# Designing a nanobody against RecO

The target is the DNA repair protein RecO from Oceanospirillales.

Target sequence: MQNSSNLTYYVLHRRPYRESSQIVDLFCEKQGRFSALHRVNKKNPALQPFTPYQMQFSGRGDLKYCQHVEINYPSIYSTSSSAVNGGSVKGQFLKGRNLYCGFYLNELIIRLTWKDEPQAELYQVYQQTLLGLLQLENDMQSEPLLRRFEFHLLAVMGYQYNWQQDSDCRDIQANQFYSFDPFSGFNLITVHTHGVPQAQRFPGHALLAIAAEDWQHELSWPVAKHIARLALNPLLGDKPLASRELFKKL

Starting nanobody, numbered sequentially along its chain: QVQLQESGGGLVQAGGSLRLSCTASGRTFSPPLMGWFRQAPGKDREFVAAILESSDSTDNAGSVKGRFTISRDNAKNTVYLQMNSLKPEDTAVYYCAAFGFDTNGGYRYYLYWGQGTQVTVSS

In silico complex, binder last:
């Protein structure tokens, strides 16, 4: 028997199972990712993505059944200082580009994490990122939220980058340029550096701005995006992210 | 495998209306997101409209806002695009798309495409 009365669950994906059920892949702070069965009928509608659910589980098989499923917004949904509807985002849905950002987060989690391994920090960042997306007035402001999620995901996978020091443990200098390697981090570019394309020569002041979360710095967005892609692409392999095609970059 | 079947394309005069339909079949009977893209000759494919399974949440490109309406019949796994006040610049091949989960090939999201249906708006 599991006591889940205090836990919140998000649906990462679902698929049909038999005539009237779904297999749902859930994400929870204490349990990580796991699968469960959900019976769909007029009393139990299909579960939606990006919605916080409270539920319990029953059964003795490998897949347990969802029981007493309710939408239950954690208190952080009520305390936004920038929320469009007066500090609450309860009952709101992701729309437009932000909806596609939500699917992007789910796809990254599905592709890059293991089932049944708790990832409490990643869960918290996921929840905070969804909240941030709900609170945006301008779709373009989603970029810093995506970058924060991506770098936390990379850290969970063992790829923690030091944005204040290079690979030789020397401080990053605002007036110098650095290349990025997914395994060694930032490398100072010198006259002896070869094979680094101009677009991958990152100015130190942009790196320091990203470290300080100064998203008003003019290069922070494109540099952070480029570094995130350099870090994630080897982990994703040759199969593209399907959600990226929804992302206005088709 | 998921297959998308479009219908409803054709030739129409400017100011006219058309209704496109797209039915999804295969392993995924209720994809969480379905939508329409279009590709005019010599241009890149562009987003037109999308609808979440709940049918309460839709998204439309600015160029078609107020003229095109997307809707969904989840019981039939069908999405509709009602196109009103058509203009010659709406001439394109319209592609249905479904964003769903596929257990074949490694348990991941897929974006599935129809073969497209031609819409031609004459002046």
């Amino acid at each position: 028997m599991q006591n889940s009365s205090n836990l919140t669950y998000y649906v990462l994906h679902r698929r049909p199972y038999r005539e009237s059920s779904q297999i749902v892949d859930l994400f929870c702070e204490k349990q990580g990712r796991f699968s469960a069965l959900h019976r769909v009928n007029k009393k139990n509608p299909a579960l939606q993505p990006f919605t916080p659910y409270q539920m319990q589980f029953s059964g003795r098989g490998d897949l347990k059944y969802c029981q007493h499923v309710e939408i239950n917004y954690p208190s952080i949904y009520s305390t936004s200082s920038s929320a469009v509807n007066g500090g609450s985002v309860k009952g709101q849905f992701l729309k437009g580009r932000n909806l596609y950002c939500g699917f992007y987060l789910n796809e990254l989690i599905i592709r890059l994490t293991w089932k049944d391994e708790p990832q409490a920090e990643l869960y918290q960042v996921y929840q905070q990122t969804l909240l941030g997306l709900l609170q945006l007035e301008n779709d373009m402001q989603s970029e810093p939220l995506l970058r924060r999620f991506e770098f936390h995901l990379l850290a969970v996978m063992g790829y923690q980058y030091n944005w204040q020091q290079d690979s030789d443990c020397r401080d990053i200098q605002a007036n110098q340029f650095y290349s990025f390697d997914p395994f060694s981090g930032f490398n100072l570019i010198t006259v002896h550096t070869h094979g680094v394309p101009q677009a991958q020569r990152f100015p130190g002041h942009a790196l320091l701005a990203i470290a300080a979360e100064d998203w008003q710095h003019e290069l922070s967005w494109p540099v952070a995006k480029h570094i995130a892609r350099l870090a994630l692409n080897p982990l994703l392999g040759d199969k593209p992210l399907a959600s990226r095609e929804l992302f206005k970059k088709l | 495998q998921v297959q998308l079947q479009e219908s409803g394309g054709g030739l129409v005069q400017a100011g006219g209306s058309l209704r496109l339909s797209c039915t999804a079949s295969g392993r995924t009977f209720s994809p969480p997101l379905m939508g329409w893209f279009r590709q005019a000759p010599g241009k890149d494919r562009e987003f037109v409209a999308a609808i979440l399974e709940s049918s309460d949440s839709t998204d439309n490109a600015g160029s078609v806002k107020g003229r095109f309406t997307i809707s969904r019949d989840n019981a039939k796994n069908t999405v509709y695009l009602q196109m009103n006040s058509l203009k010659p610049e709406d001439t394109a091949v319209y592609y249905c798309a479904a964003f769903g989960f596929d257990t074949n090939g490694g348990y991941r999201y897929y974006l599935y495409w129809g073969q497209g249906t031609q819409v031609t708006v004459s002046s």

All structures and binding effects here are computed predictions, not experimental findings.

## Y109K

A colleague expects the Y109K replacement to bind RecO more poorly than the starting design. Do the predictions agree?

Result: Yes, predicted binding is far worse, and the starting design remains the running best. In CDR3, Y109 hydrogen-bonds to the backbone of target L12 and lies against H13, N106, E107 and I110. With lysine, no reliable bound structure emerges. A flexible, charged chain probably cannot stand in for the ring and its hydroxyl.

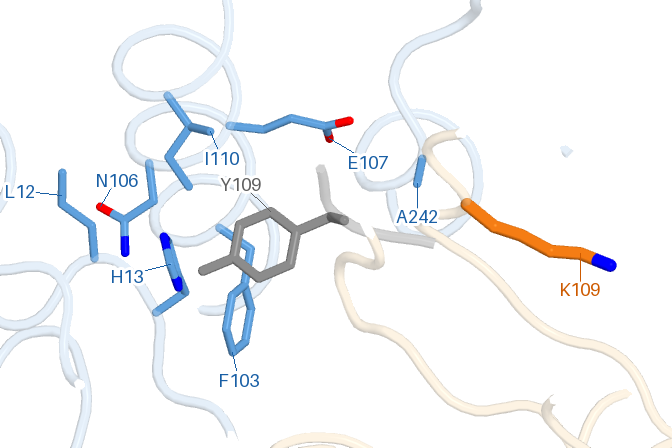
Y109K laid onto the earlier pose near target L12, H13, E107 and I110, with the old side chain gray, the new one orange and target residues blue. Only one of the repeated predictions is pictured each time, with dashes for its possible hydrogen bonds; the text counts only contacts that most of the models share.

## F99Y, T103L, Y107G and L111T

Is the variant with F99Y, T103L, Y107G and L111T predicted to be the better binder?

Result: No, it is predicted worse and is dropped. Among these CDR3 residues, F99 sits against target F103, A242, S243 and L246, while L111 meets E245 and L246. Binder T103 rests on target R15, and binder Y107 only grazes RecO. The variant cannot be placed with confidence. Adding hydroxyls beside a greasy patch may hurt, but no replacement is isolated.

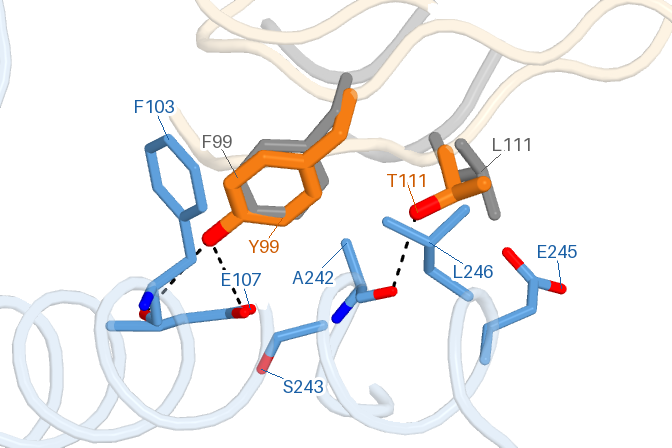
F99Y and L111T with target F103, A242, S243, E245 and L246.

## D59F, F101T and Y110R

How would you summarise the binding consequence of D59F, F101T and Y110R together?

Result: Greatly reduced predicted binding, so none is kept. D59 in CDR2 touches target G96 and hydrogen-bonds to Y100. In CDR3, F101 leans on target H13 and R15, and Y110 brushes A242. Phenylalanine cannot make that hydrogen bond and threonine offers much less surface, but with no dependable pose the cause stays open.

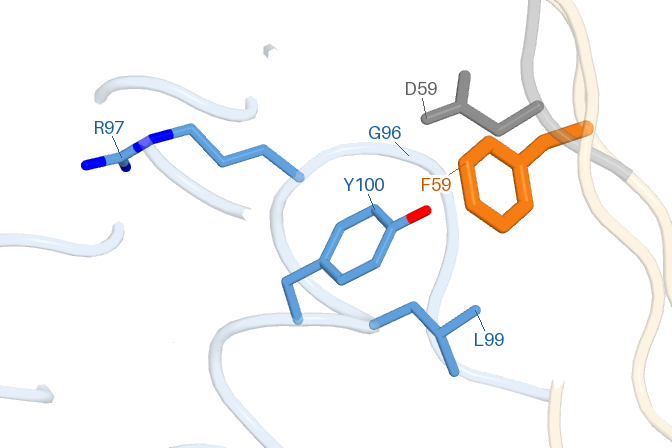
D59F with target G96, R97, L99 and Y100.

## Y110S

Frankly, is Y110S bad news for binding?

Result: No, predicted binding rises, and this variant becomes the running best. Tyrosine and serine at this CDR3 position both just skim target A242, so the contacts do not explain the gain.

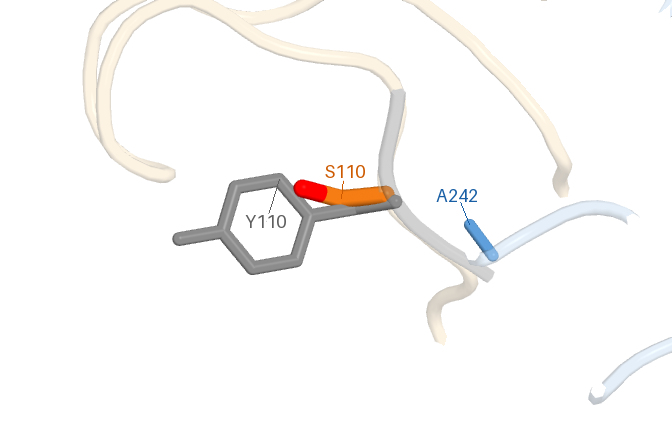
Y110S beside target A242.

## Y109W

Is my colleague right to think that Y109W binds more poorly than the running best?

Result: Yes, it is predicted far worse and is set aside. Tryptophan still meets target H13, F103 and E107 and reaches A242, but loses I110 and the hydrogen bond to L12. The nanobody shifts, making new contacts with target L99 and F93. Being aromatic seems insufficient here, since the larger ring system has a different shape and no hydroxyl.

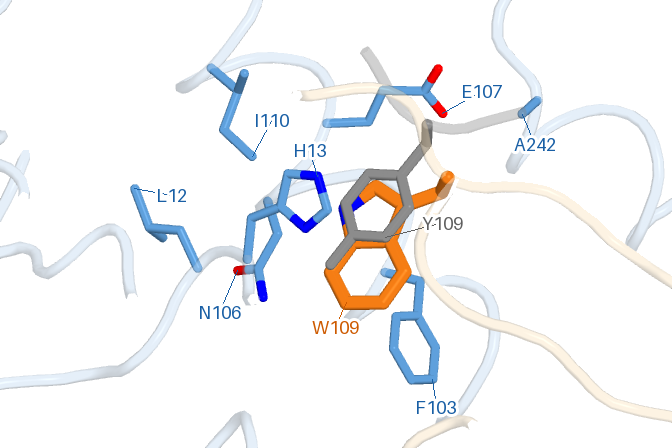
Y109W among target L12, H13, F103, E107, I110 and A242.

## P32E

Is the P32E variant predicted to bind better?

Result: Yes, predicted better, and it is the new running best. Proline in CDR1 touches target F103. Glutamate keeps that contact, lies along target R14 and forms a salt bridge with it, as binder E53 gives up its own. Binder S30 moves from target P16 to R15, and binder W113 reaches target K249. Position 32 may be the better place from which to pair with R14.

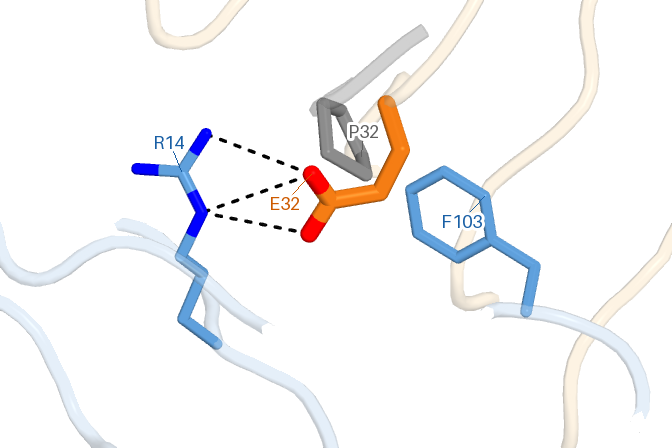
P32E with target R14 and F103.

## F101W, N104G and Y107D

What do F101W, N104G and Y107D together mean for binding?

Result: Enhanced predicted binding, and all three CDR3 replacements carry forward. W101 lies against target H13 and I110, as phenylalanine does in the preceding design. Binder position 104 has no lasting contact either way, and D107 loses tyrosine's faint touch on target R15 and I110. A backbone hydrogen bond between binder S54 and target Q48 also goes. These contacts leave the gain unexplained.

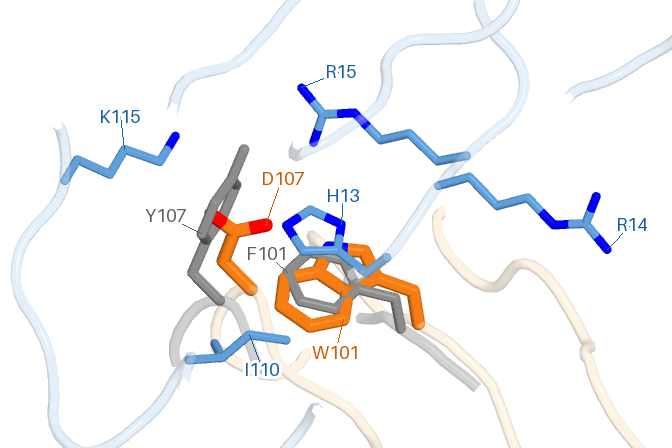
F101W and Y107D near target H13, R14, R15, I110 and K115.

## E32V, D59F and W101E

Plainly put, do E32V, D59F and W101E spell trouble for binding?

Result: Yes, predicted binding suffers badly, and the running best stands. No trustworthy complex is found. Valine cannot form a salt bridge with target R14, phenylalanine cannot hydrogen-bond to Y100, and glutamate puts a charge where a ring covers H13 and I110. Any of these could matter.

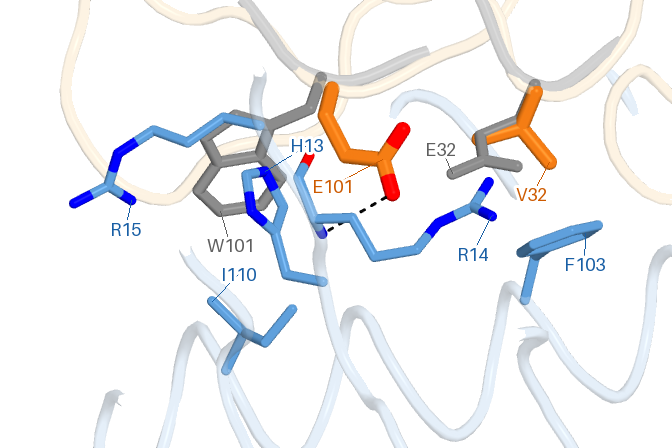
W101E and E32V with target H13, R14, R15, F103 and I110.

## E53L, W101F, T103S and S110I

My colleague suspects that E53L, W101F, T103S and S110I together weaken binding. What is your opinion?

Result: Predicted binding is comparable, and the running best is unchanged. Binder position 53 stays out of steady contact, and 110 still only grazes target A242. F101 holds target H13 but loses I110, while serine at 103 loosens the touch on R15. Binder S54 gains contact with target Q48. Binder D59 loses its hydrogen bond to target Y100, which suggests that bond is dispensable in this setting.

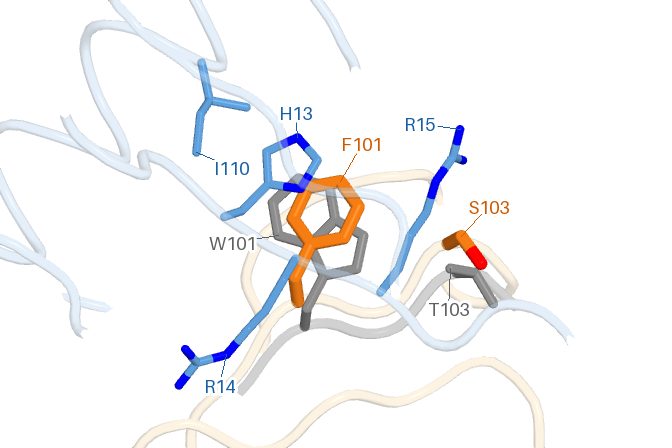
W101F and T103S near target H13, R14, R15 and I110.

## Y109N

Does Y109N make the better binder in the predictions?

Result: No, it is predicted worse, and tyrosine stays. Asparagine retains only target E107, giving up H13, F103, I110 and the hydrogen bond to L12. It can form hydrogen bonds, but is probably too short to reach that backbone or fill the site.

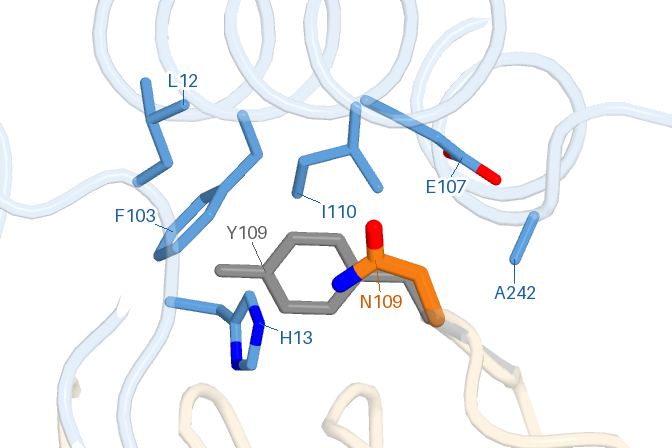
Y109N among target L12, H13, F103, E107 and I110.

## E53L, S54F, S55G and G105A

How would you sum up the effect of E53L, S54F, S55G and G105A on binding?

Result: Stronger predicted binding, making this the running best. In CDR2, S54 scarcely reaches target Q48, whereas F54 nestles against R14, Q48, P49 and F93. The other replaced positions have no steady contact before or after. Target L246 also trades binder L111 for L33. A ring suits proline and aromatic neighbours, but with four simultaneous changes, F54 cannot be given the credit.

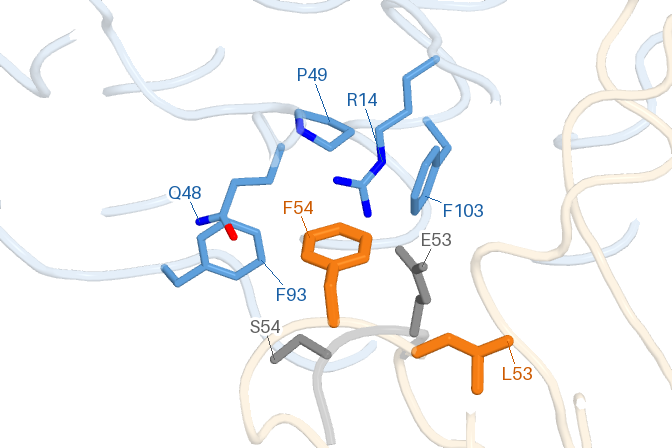
S54F and E53L near target R14, Q48, P49, F93 and F103.

## S30K, Y109L and S110F

Honestly, are S30K, Y109L and S110F bad news for binding?

Result: Yes, predicted binding falls steeply, and none is kept. L109 touches only target E107, losing the L12 hydrogen bond and tyrosine's other neighbours. In CDR1, K30 meets target P16 in place of R15, while F110 still just brushes A242. Binder D107 gains a hydrogen bond to target H13 and a salt bridge with R15, but binder R108 nears the like-charged target R111. Losing Y109 is a plausible cause, given the single replacements there.

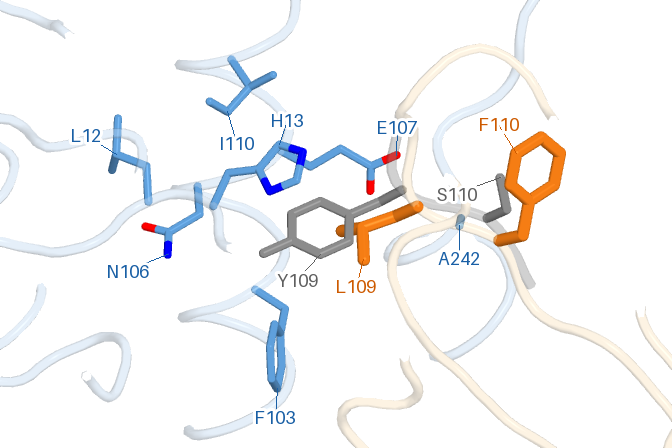
Y109L and S110F with target L12, H13, F103, E107, I110 and A242.

## W101F

Is it true, as my colleague thinks, that W101F alone binds more poorly than the running best?

Result: No, predicted binding is about the same, and W101 stays. Tryptophan now contacts target H13, R15 and I110, and phenylalanine keeps all but R15. Either ring seems adequate, which cautions against crediting tryptophan for the earlier three-replacement gain.

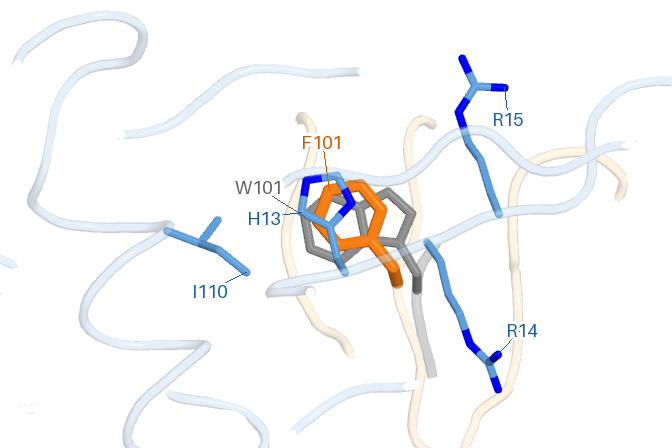
W101F with target H13, R14, R15 and I110.

## F54H

Is F54H predicted to improve on the running best?

Result: No, it is predicted comparable, and F54 is retained. Histidine exchanges the packing against target R14, Q48, P49 and F93 for a backbone hydrogen bond with Q48. Nearby, binder L33 moves from target L246 to F103. Either these changes compensate, or phenylalanine's packing matters less than its extent suggests.

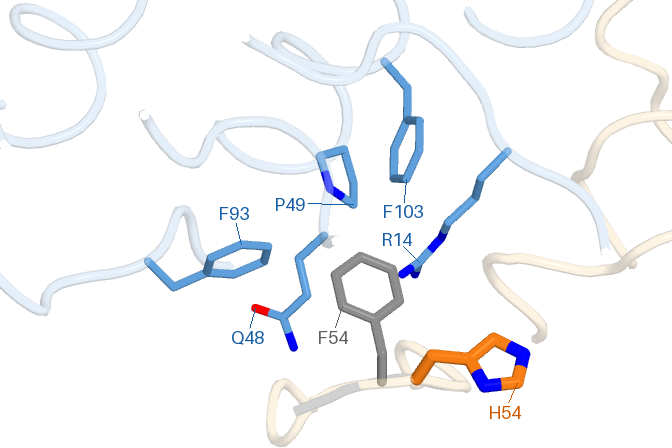
F54H near target R14, Q48, P49, F93 and F103.

## S30D, L33F, W101F and Y109P

What is the binding consequence of S30D, L33F, W101F and Y109P?

Result: Sharply reduced predicted binding, so the running best stands. P109 keeps target E107 and I110 but loses H13, F103 and the L12 hydrogen bond. Binder position 30 moves from target R15 to P16, F33 keeps leucine's contacts with Y100 and L246, and F101 loses I110. Binder F47 and L52 also let go of target L250 and F103, respectively. Y109P is the likeliest culprit, though it is not isolated.

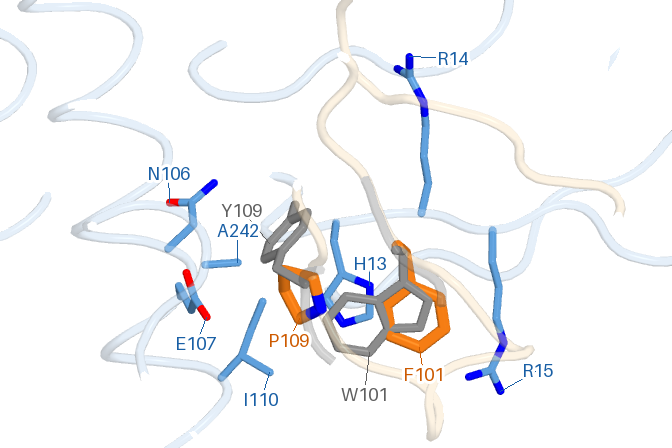
Y109P and W101F with target H13, R15, E107 and I110.

## The overall best

The best design carries P32E, E53L, S54F, S55G, F101W, N104G, G105A, Y107D and Y110S. It is predicted to bind far better than the start, with a confidently modelled interface.

Final sequence: QVQLQESGGGLVQAGGSLRLSCTASGRTFSPELMGWFRQAPGKDREFVAAILLFGDSTDNAGSVKGRFTISRDNAKNTVYLQMNSLKPEDTAVYYCAAFGWDTGAGDRYSLYWGQGTQVTVSS

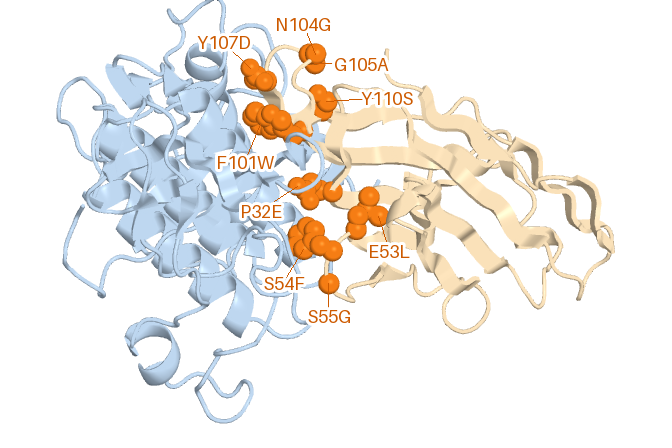
The whole final complex, with the target pale blue, the binder pale orange and side chains that differ from the start as orange spheres.

## What RecO wants from a binder

Above all, the predictions favor tyrosine at binder position 109, hydrogen-bonded to the backbone of target L12 and packed against H13 and the helical residues F103, E107 and I110. Lysine, tryptophan and asparagine each do worse there, as do combinations containing leucine or proline.

They also favor glutamate at binder position 32, paired with target R14, and serine over tyrosine at 110. At 101, tryptophan or phenylalanine serves against target H13, while threonine and glutamate appear only in much poorer combinations. Position 54 accepts phenylalanine or histidine beside target Q48.

Binder L33, L52 and F99 and framework F47 supply hydrophobic cover for target L99, Y100, F103, L246 and L250, although none is tested alone. The predictions support keeping them, being wary of D59F, which occurs in two much poorer combinations, and leaving Y109 in place.